# Reading a nanobody interface on YgiN, edit by edit

The most distinctive residue of this site is a lysine, set between two aspartates at the start of a helix. It belongs to the target, quinol monooxygenase YgiN from Desulfobulbaceae, and the binder is a 118-residue nanobody. Every structure and binding outcome here is a computed prediction, with no affinity measurement behind it.

Target: MLLSLITIYPFPGDESKIIDVLDSMQGVVTTKADCQGCFLTVEAITGRSICYMERWRTREALDRHLRSPLYRQILEVIELSRGQPTFEFLEVKELGGLSLVEQARVLNPVTENSTKET

Starting nanobody: QVQLVETGGGLVQAGGSLRLSCATSGFTVSKAWSGWYRQAPGKERELVASILRRGSTDYADSVKGRFTISRDNAKNTISLEMNSLKPDDTAVYYCNILTLGEPFSDNWGQGTQVTVSS

Here is the predicted structure of the unmutated complex.
């Protein structure tokens, strides 16, 4: 699975405008067969950054999207950023959901049952 | 050529009403994010009211219940009805319209002065 992460730093007062436009665009992106989701987030404390994330099933699908007219429009919105936007593209392996947390958090019920068997 | 012209500013007594209008040419407002910003002397510009691309509206807490933003697609205008005006509403008001598609454009008017006397 491929993740595309873009972080934008809007001018004060521009957050709503940028979020609305990206939300409209992600509505189109999510209809593509190989898109596994899109997310918009805003930093909760300062509100000074917006993160736009896309999940893609294959590298080929991501590359097609990056070349698309829709992505050109996404880039145009990103240019409204006050600071230098960041782009990160990650190849990731899904490890699981809550069960991963539960497995990792198996408590040592009693120390004598662990390894002190002599 | 894209142009935005604000009208309807002026001097009004506290408790009074004004209606600002933003006439647009060169694009259609029905596919755009639209907003009214204001800037008082020595303060940062703030978003006062917006119409999202899908048509829902949002307001700053300071004006909620007193101001109404609307869009007239036939006249290609956006408007801000301001009621129960307070001296703290004194500012230059700017119309802003962000269009997507052909072409992408972040359009601003020159501003109209609103002065609310006590």
């Amino acid at each position: 699975m491929l993740l595309s992460l873009i972080t934008i730093y809007p001018f004060p007062g521009d957050e709503s405008k940028i979020i609305d436009v990206l939300d409209s665009m992600q509505g189109v992106v999510t209809t593509k067969a190989d898109c596994q989701g899109c997310f918009l987030t805003v930093e909760a404390i300062t509100g000074r950054s917006i993160c736009y994330m896309e999940r893609w099933r294959t590298r080929e699908a991501l590359d097609r999207h990056l070349r698309s007219p829709l992505y050109r429009q996404i880039l145009e919105v990103i240019e409204l950023s006050r600071g230098q936007p960041t782009f990160e593209f990650l190849e990731v392996k899904e490890l699981g959901g809550l069960s991963l947390v539960e497995q990792a958090r198996v408590l040592n019920p009693v120390t004598e049952n662990s390894t002190k068997e002599t | 050529q894209v142009q935005l012209v604000e009208t309807g500013g002026g001097l009004v007594q506290a408790g009074g009403s004004l209606r600002l209008s933003c006439a647009t040419s060169g694009f259609t407002v029905s596919k755009a994010w639209s907003g009214w910003y204001r800037q008082a002397p020595g303060k940062e510009r703030e978003l006062v009211a917006s119409i999202l691309r899908r048509g829902s509206t949002d307001y700053a807490d300071s004006v909620k219940g007193r101001f109404t933003i609307s869009r007239d697609n036939a006249k290609n205008t956006i408007s801000l009805e301001m009621n129960s005006l307070k001296p703290d509403d004194t500012a230059v008001y700017y119309c802003n319209i962000l269009t997507l598609g052909e072409p992408f454009s972040d359009n601003w008017g020159q501003g109209t002065q609103v002065t609310v006397s006590s």

Numbering runs sequentially along each chain. At the outset, the nanobody's Trp33 (CDR1) lies against target Lys17 and Asp20, while CDR2 meets Asp20, Val21 and Ser24. CDR3 surrounds Lys17 and extends to target Glu76, Val77 and Leu80. Each design is compared with its parent, the best design so far, and edits always refer to the nanobody.

## 1. Leu100→Phe/Pro103→Ser

Leu100→Phe/Pro103→Ser is predicted to give stronger binding. In CDR3, Phe100 keeps the leucine's contacts with target Val21 and Met25 and adds Ser24. Ser103 grazes target Gln73, which also picks up a hydrogen bond from the Gly101 backbone and packing from Phe104. Arg53 stops packing on target Asp20, and Leu98 leaves target Leu80.

The ring may cover the helix better, and removing proline may let the loop settle, but the two effects can't be separated. This becomes the parent.

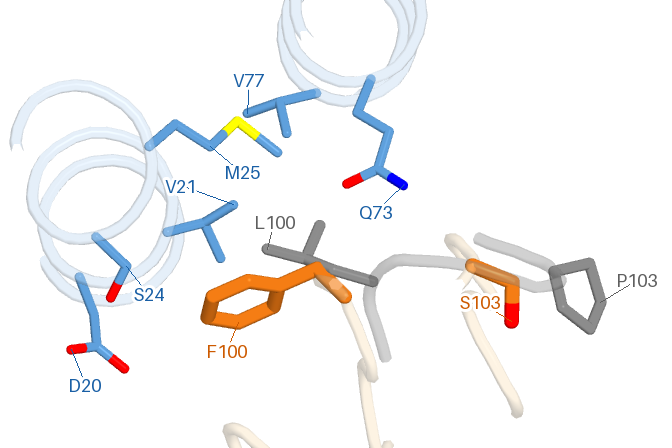
Leu100→Phe/Pro103→Ser near target Val21, Ser24, Met25 and Gln73, with old side chains gray, new ones orange and target residues blue. These views use one predicted model apiece and draw its polar contacts as dashes; the text counts only contacts that most of the models share.

## 2. Arg54→His/Asp106→Tyr

Predicted binding by Arg54→His/Asp106→Tyr trails the parent's badly, and no reliable pose emerges. Arg54 in CDR2 only brushes target Asp23, whereas Asp106 in CDR3 forms a salt bridge with target Lys17. Tyrosine can't supply that negative charge, making it the more obvious suspect.

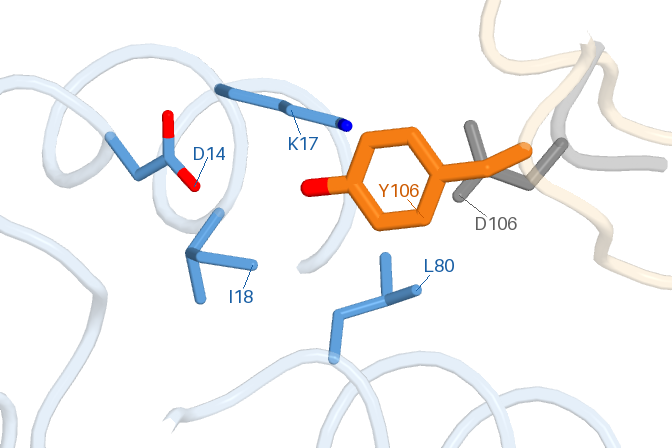
Asp106→Tyr laid onto the parent's pose, near target Lys17 and Leu80.

## 3. Asn96→Glu/Gly101→Asn

Asn96→Glu/Gly101→Asn likely disfavors complex formation by a wide margin, leaving no dependable placement. In the parent's CDR3, Asn96 hydrogen-bonds to target Lys17 and the Gly101 backbone to target Gln73. Glutamate beside lysine sounds attractive, but it is longer than asparagine and approaches an already acidic neighborhood. Replacing glycine could also strain the loop.

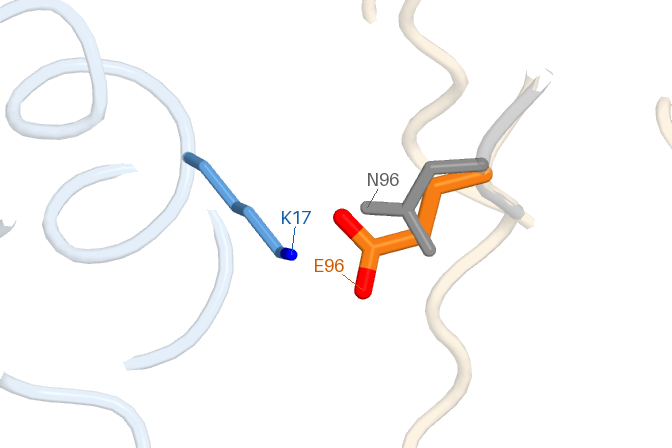
Asn96→Glu overlaid on the parent's pose beside target Lys17.

## 4. Leu52→His/Leu98→Glu

The Leu52→His/Leu98→Glu variant shows much poorer predicted binding, with its position on the target unresolved. The parent's Leu52 (CDR2) rests on target Asp20, and Leu98 (CDR3) on Lys17 and Val21. A lysine has a greasy stem beneath its charged tip, so leucine is a reasonable neighbor. Burying a carboxylate against that stem and a valine is plausibly costly.

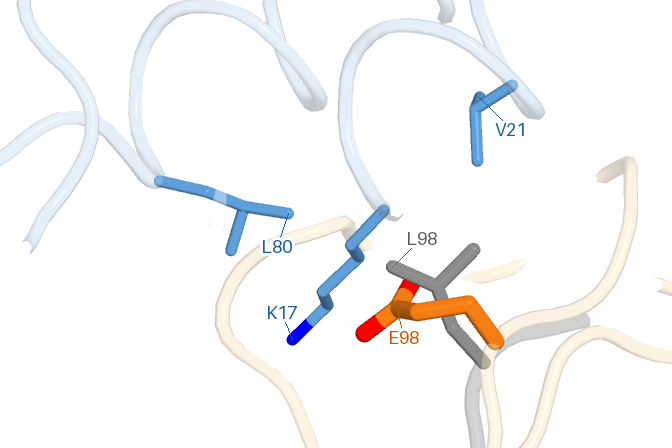
Leu98→Glu placed on the parent's pose, with target Lys17, Val21 and Leu80.

## 5. Ser50→Asp/Asn96→Gly/Phe100→Leu/Ser103→Arg

For Ser50→Asp/Asn96→Gly/Phe100→Leu/Ser103→Arg, the computed outcome against the parent is a large loss. No credible complex is found. Glycine removes the side chain that bonds to target Lys17, and leucine shrinks the cover over target Val21, Ser24 and Met25. Ser50 (CDR2) and Ser103 make little or no contact, but both positions now carry charges. Any of these could contribute.

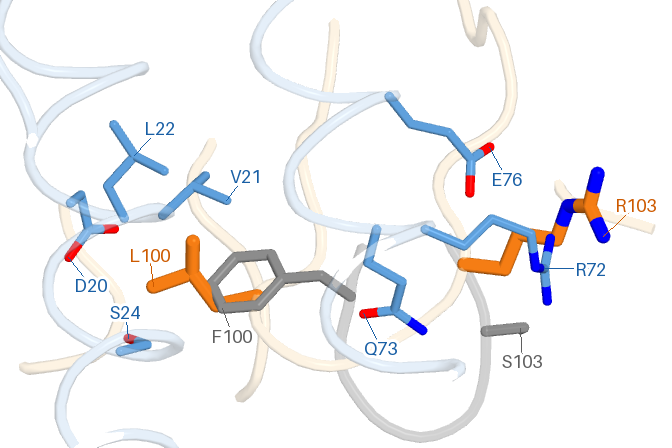
Phe100→Leu/Ser103→Arg superposed on the parent's pose, near target Val21, Ser24, Gln73 and Glu76.

## 6. Trp33→Glu/Asn96→Trp

With Trp33→Glu/Asn96→Trp, the modelled hold on the target is far looser and the pose uncertain. Glu33 puts a negative charge where a broad ring lay against target Lys17 and Asp20, probably repelling the latter. Trp96 meanwhile replaces a compact hydrogen-bonding partner of Lys17 with a very bulky group.

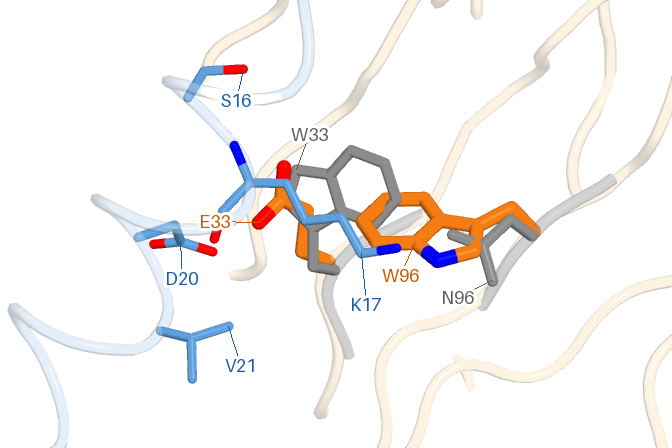
Trp33→Glu/Asn96→Trp laid onto the parent's pose, around target Lys17 and Asp20.

## 7. Trp33→Tyr/Phe100→Glu/Gly101→Ser/Ser103→Ile

Trp33→Tyr/Phe100→Glu/Gly101→Ser/Ser103→Ile is expected to give much weaker binding, without a trustworthy pose. Tyrosine offers a smaller ring to target Lys17 and Asp20, and Glu100 brings charge to the nonpolar Val21 and Met25. The other edits alter the stretch of CDR3 facing target Gln73. With so much changed, tyrosine itself isn't ruled out at 33.

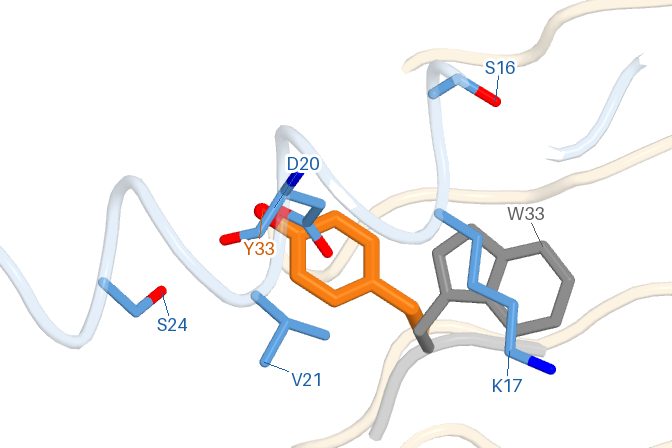
Trp33→Tyr overlaid on the parent's pose, with target Ser16, Lys17 and Asp20.

## 8. Leu52→Arg/Arg54→Lys

Predicted binding by Leu52→Arg/Arg54→Lys surpasses the parent's. Arg52 still packs on target Asp20 and now forms salt bridges with both Asp20 and Asp23. Lys54 has no steady contact. Elsewhere, Trp33 gains a hydrogen bond to target Asp20, and Phe104 reaches target Met25.

These aspartates sit about one helical turn apart, a spacing that suits arginine's broad, positive tip. The contacts point to Arg52, though it isn't tested alone. Both edits carry forward into the new parent.

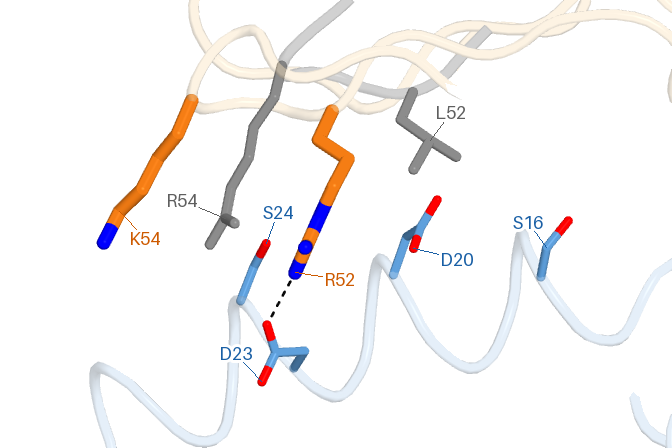
Leu52→Arg/Arg54→Lys beside target Asp20 and Asp23.

## 9. Asp58→Ile/Phe100→Leu/Ser103→Gly/Phe104→Arg

Asp58→Ile/Phe100→Leu/Ser103→Gly/Phe104→Arg likely works strongly against complex formation. The pose shifts, and Arg104 keeps none of the phenylalanine's contacts with target Met25, Gln73, Glu76 and Val77. Leu100 leaves target Val21, Ser24 and Met25 for Gln73, which loses its bond to Gly101 and its light touch with position 103. Ile58 (CDR2) skims target Ser16 just as aspartate does.

Removing both rings seems to unseat CDR3, and the nearby target Glu76 doesn't capture the new arginine.

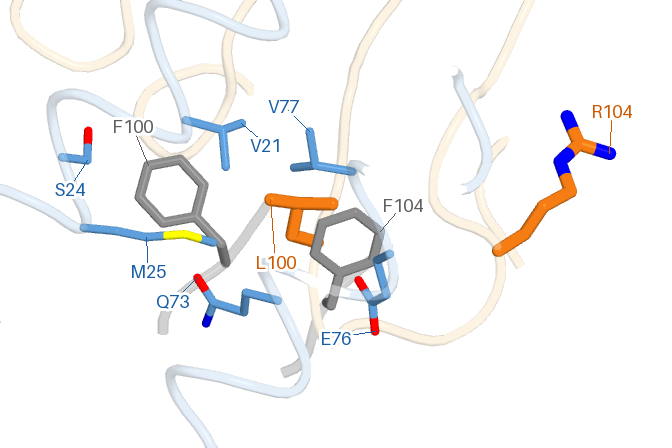
Phe100→Leu/Phe104→Arg with target Val21, Met25, Gln73, Glu76 and Val77.

## 10. Ser103→His/Asp106→Ile

The Ser103→His/Asp106→Ile variant shows far poorer computed binding and can't be placed with confidence. Ser103 only grazes target Gln73, while isoleucine at 106 removes the salt bridge to target Lys17. That echoes design 2, although histidine could also disturb the loop.

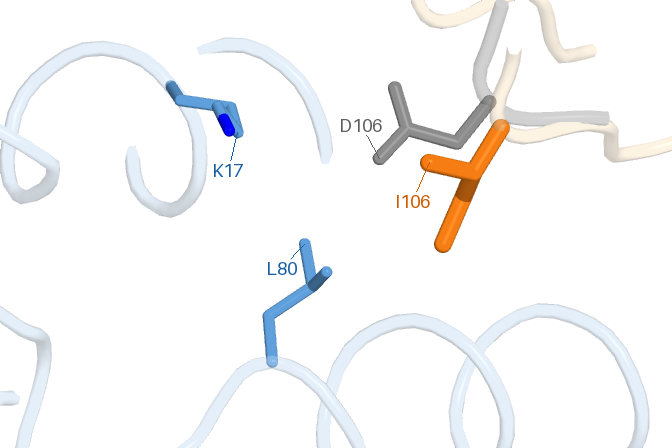
Asp106→Ile near target Lys17 and Leu80.

## 11. Arg52→Leu/Thr57→Ile/Thr99→Ile/Asp106→Ile

Relative to the parent, Arg52→Leu/Thr57→Ile/Thr99→Ile/Asp106→Ile is a large predicted loss. Leu52 packs on target Asp20 but gives up the salt bridges to Asp20 and Asp23. Ile106 trades the bridge to target Lys17 for packing on Leu80. Positions 57 (CDR2) and 99 (CDR3) make no steady contact before or after.

Trp33 also loses its bond to target Asp20 and its packing on Val21. New links form from Tyr37 to target Lys17, Glu44 to target Arg82, and the Arg53 backbone to target Asp20, but apparently don't compensate.

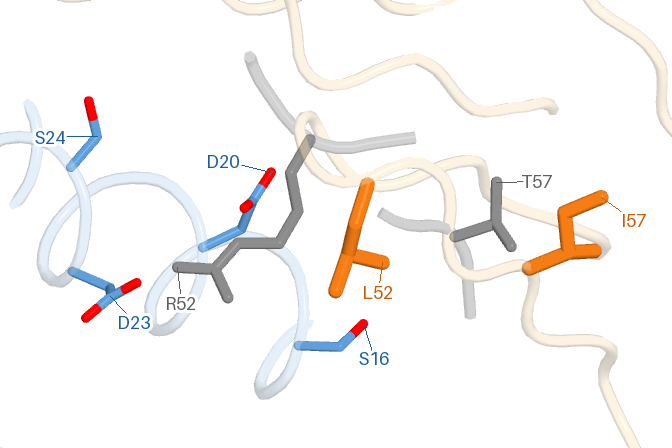
Arg52→Leu/Thr57→Ile with target Ser16, Asp20 and Asp23.

## 12. Glu102→Asp/Ser103→Pro

Glu102→Asp/Ser103→Pro is expected to loosen the nanobody's hold greatly, and no convincing pose remains. Both parent residues merely brush target Gln73, so contacts don't explain this. A change in CDR3 shape is possible, but the starting design does dock with Pro103.

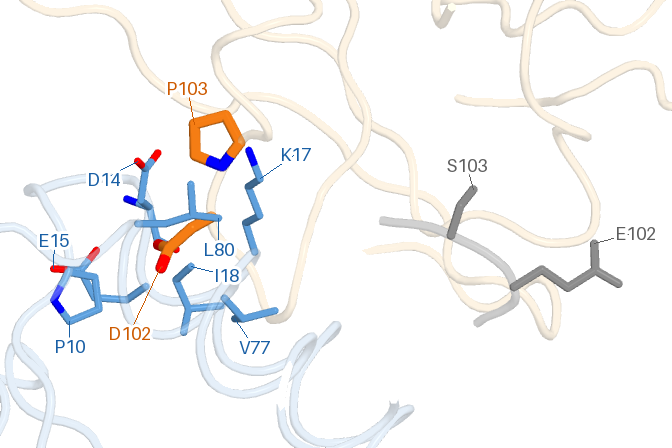
Glu102→Asp/Ser103→Pro laid onto the parent's pose, with target Lys17, Val77 and Leu80.

## 13. Ser50→Arg/Arg52→Asn/Leu98→Phe/Phe100→Leu

For Ser50→Arg/Arg52→Asn/Leu98→Phe/Phe100→Leu, the predicted result is much weaker binding. Arg50 bridges to target Asp20, but Asn52 hardly reaches that residue and loses Asp23. Phe98 adds target Leu80 to its Lys17 and Val21 contacts, while Leu100 drops target Ser24. The pose shifts, breaking the Gly101 bond to target Gln73 and pulling Phe104 off Gln73 and Met25.

Having an arginine and a ring in the general area seems insufficient, so placement probably matters.

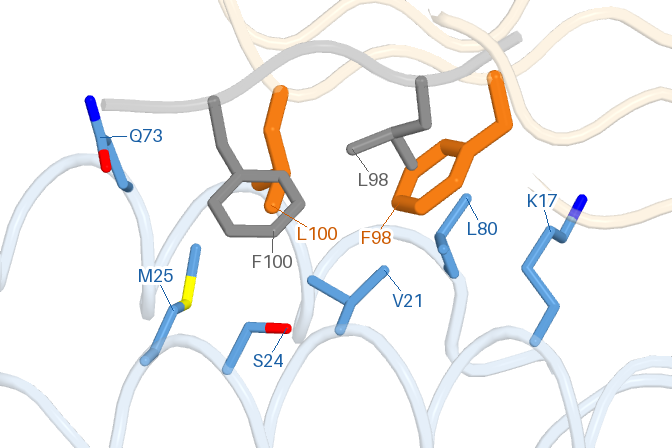
Leu98→Phe/Phe100→Leu near target Lys17, Val21, Met25 and Leu80.

## 14. Ser56→Gly/Thr57→Ile/Asp58→Asn/Thr99→Ile

Modelled binding by Ser56→Gly/Thr57→Ile/Asp58→Asn/Thr99→Ile exceeds the parent's. Asn58 skims target Ser16 as before, and the other edited residues have no steady contact. Trp33 switches its hydrogen bond from target Asp20 to Ser16, and both it and Leu98 leave target Val21. In the framework, Tyr37 bonds to target Lys17 and Glu44 bridges to target Arg82.

The benefit looks indirect, perhaps from loop shape or from less negative charge facing an acidic surface. Design 11 shares both isoleucines and those framework contacts, but lacks Arg52 and Asp106. All four edits pass to the new parent.

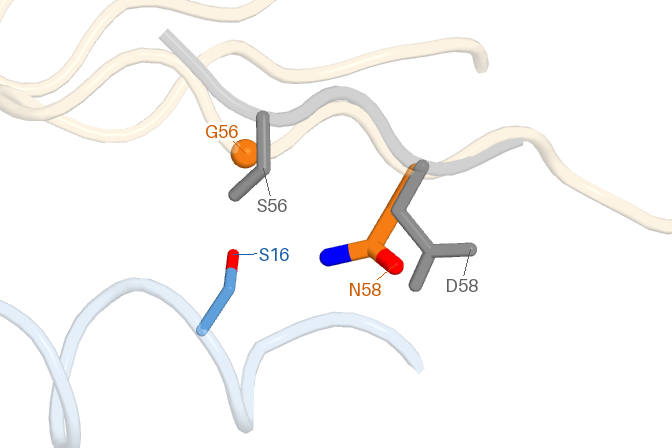
Ser56→Gly/Asp58→Asn near target Ser16, with the previous binder laid onto the new pose.

## 15. Phe104→Tyr/Asp106→Pro

Phe104→Tyr/Asp106→Pro likely disfavors the complex heavily, leaving its geometry undetermined. In this parent, Phe104 lies against target Gln73, Glu76, Val77 and Leu80, where an added hydroxyl might be hard to accommodate. Asp106 now packs on target Leu80 rather than bridging to Lys17, so proline may hurt by constraining the backbone.

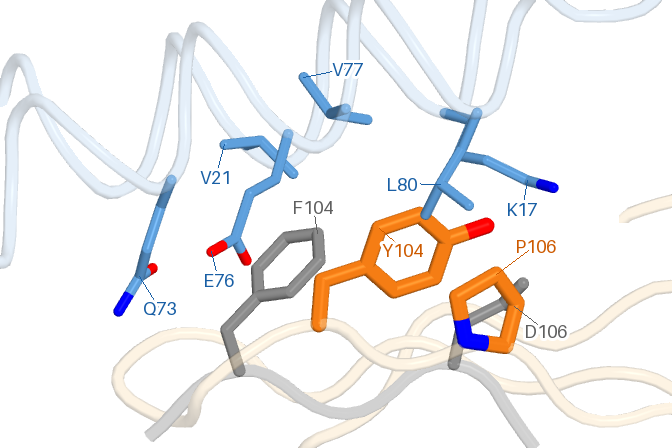
Phe104→Tyr/Asp106→Pro overlaid on the parent's pose, with target Lys17, Glu76, Val77 and Leu80.

## 16. Lys54→Arg/Phe104→Leu

The Lys54→Arg/Phe104→Leu variant shows much poorer predicted binding. Lys54 forms a salt bridge with target Asp23 in this parent, whereas arginine only grazes it. Leu104 keeps target Glu76 and Val77 and gains Val21, but loses Gln73 and Leu80. The bridge from Glu44 to target Arg82 also goes, along with Arg52's packing on target Ser16 and Asp106's on target Leu80. Both swaps look conservative, yet each seems to change what the side chain can reach.

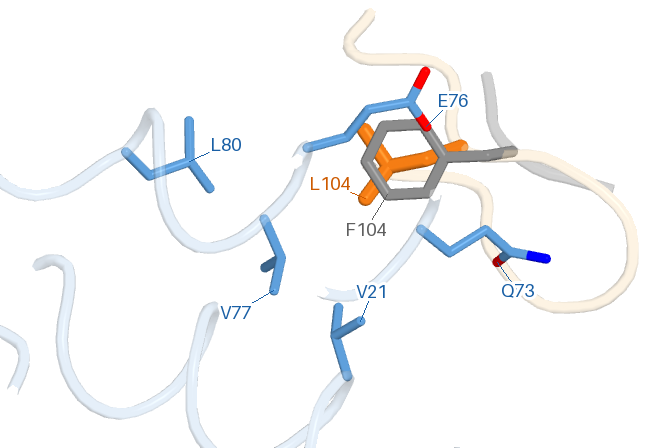
Phe104→Leu among target Val21, Gln73, Glu76, Val77 and Leu80.

## What the predictions favor on this target

Design 14 is the best overall, with a confidently modelled interface and far better predicted binding than the start. It combines the edits of designs 1, 8 and 14.

Final nanobody: QVQLVETGGGLVQAGGSLRLSCATSGFTVSKAWSGWYRQAPGKERELVASIRRKGGINYADSVKGRFTISRDNAKNTISLEMNSLKPDDTAVYYCNILIFGESFSDNWGQGTQVTVSS

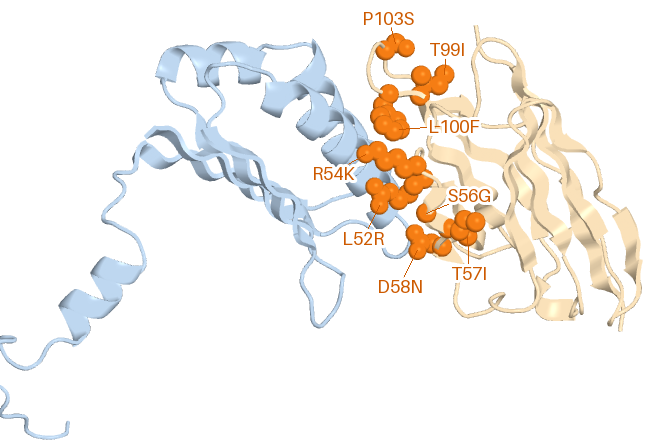
The final complex, with the target pale blue, the binder pale orange and side chains that differ from the start as orange spheres.

Edits always come in groups here, so preferences at single positions are inferences. Opposite target Asp20 and Asp23, the predictions favor well-placed positive charge from Arg52 and Lys54. Around target Lys17, they favor packing from Trp33 and Leu98, with hydrogen bonds from Asn96 and Tyr37. Framework Glu44 pairs with target Arg82 at the edge.

In CDR3, they favor Phe100 over target Val21 and Ser24, Phe104 along the helix from Gln73 to Leu80, and Gly101 with its backbone bond to Gln73. Asp106 is worth keeping too: every design replacing it fares worse, even though its salt bridge is absent from the final model.

The predictions argue against putting charges in place of the packing residues at 33, 98, 100 and 104, shrinking either phenylalanine, replacing Asn96, or moving the arginine away from 52.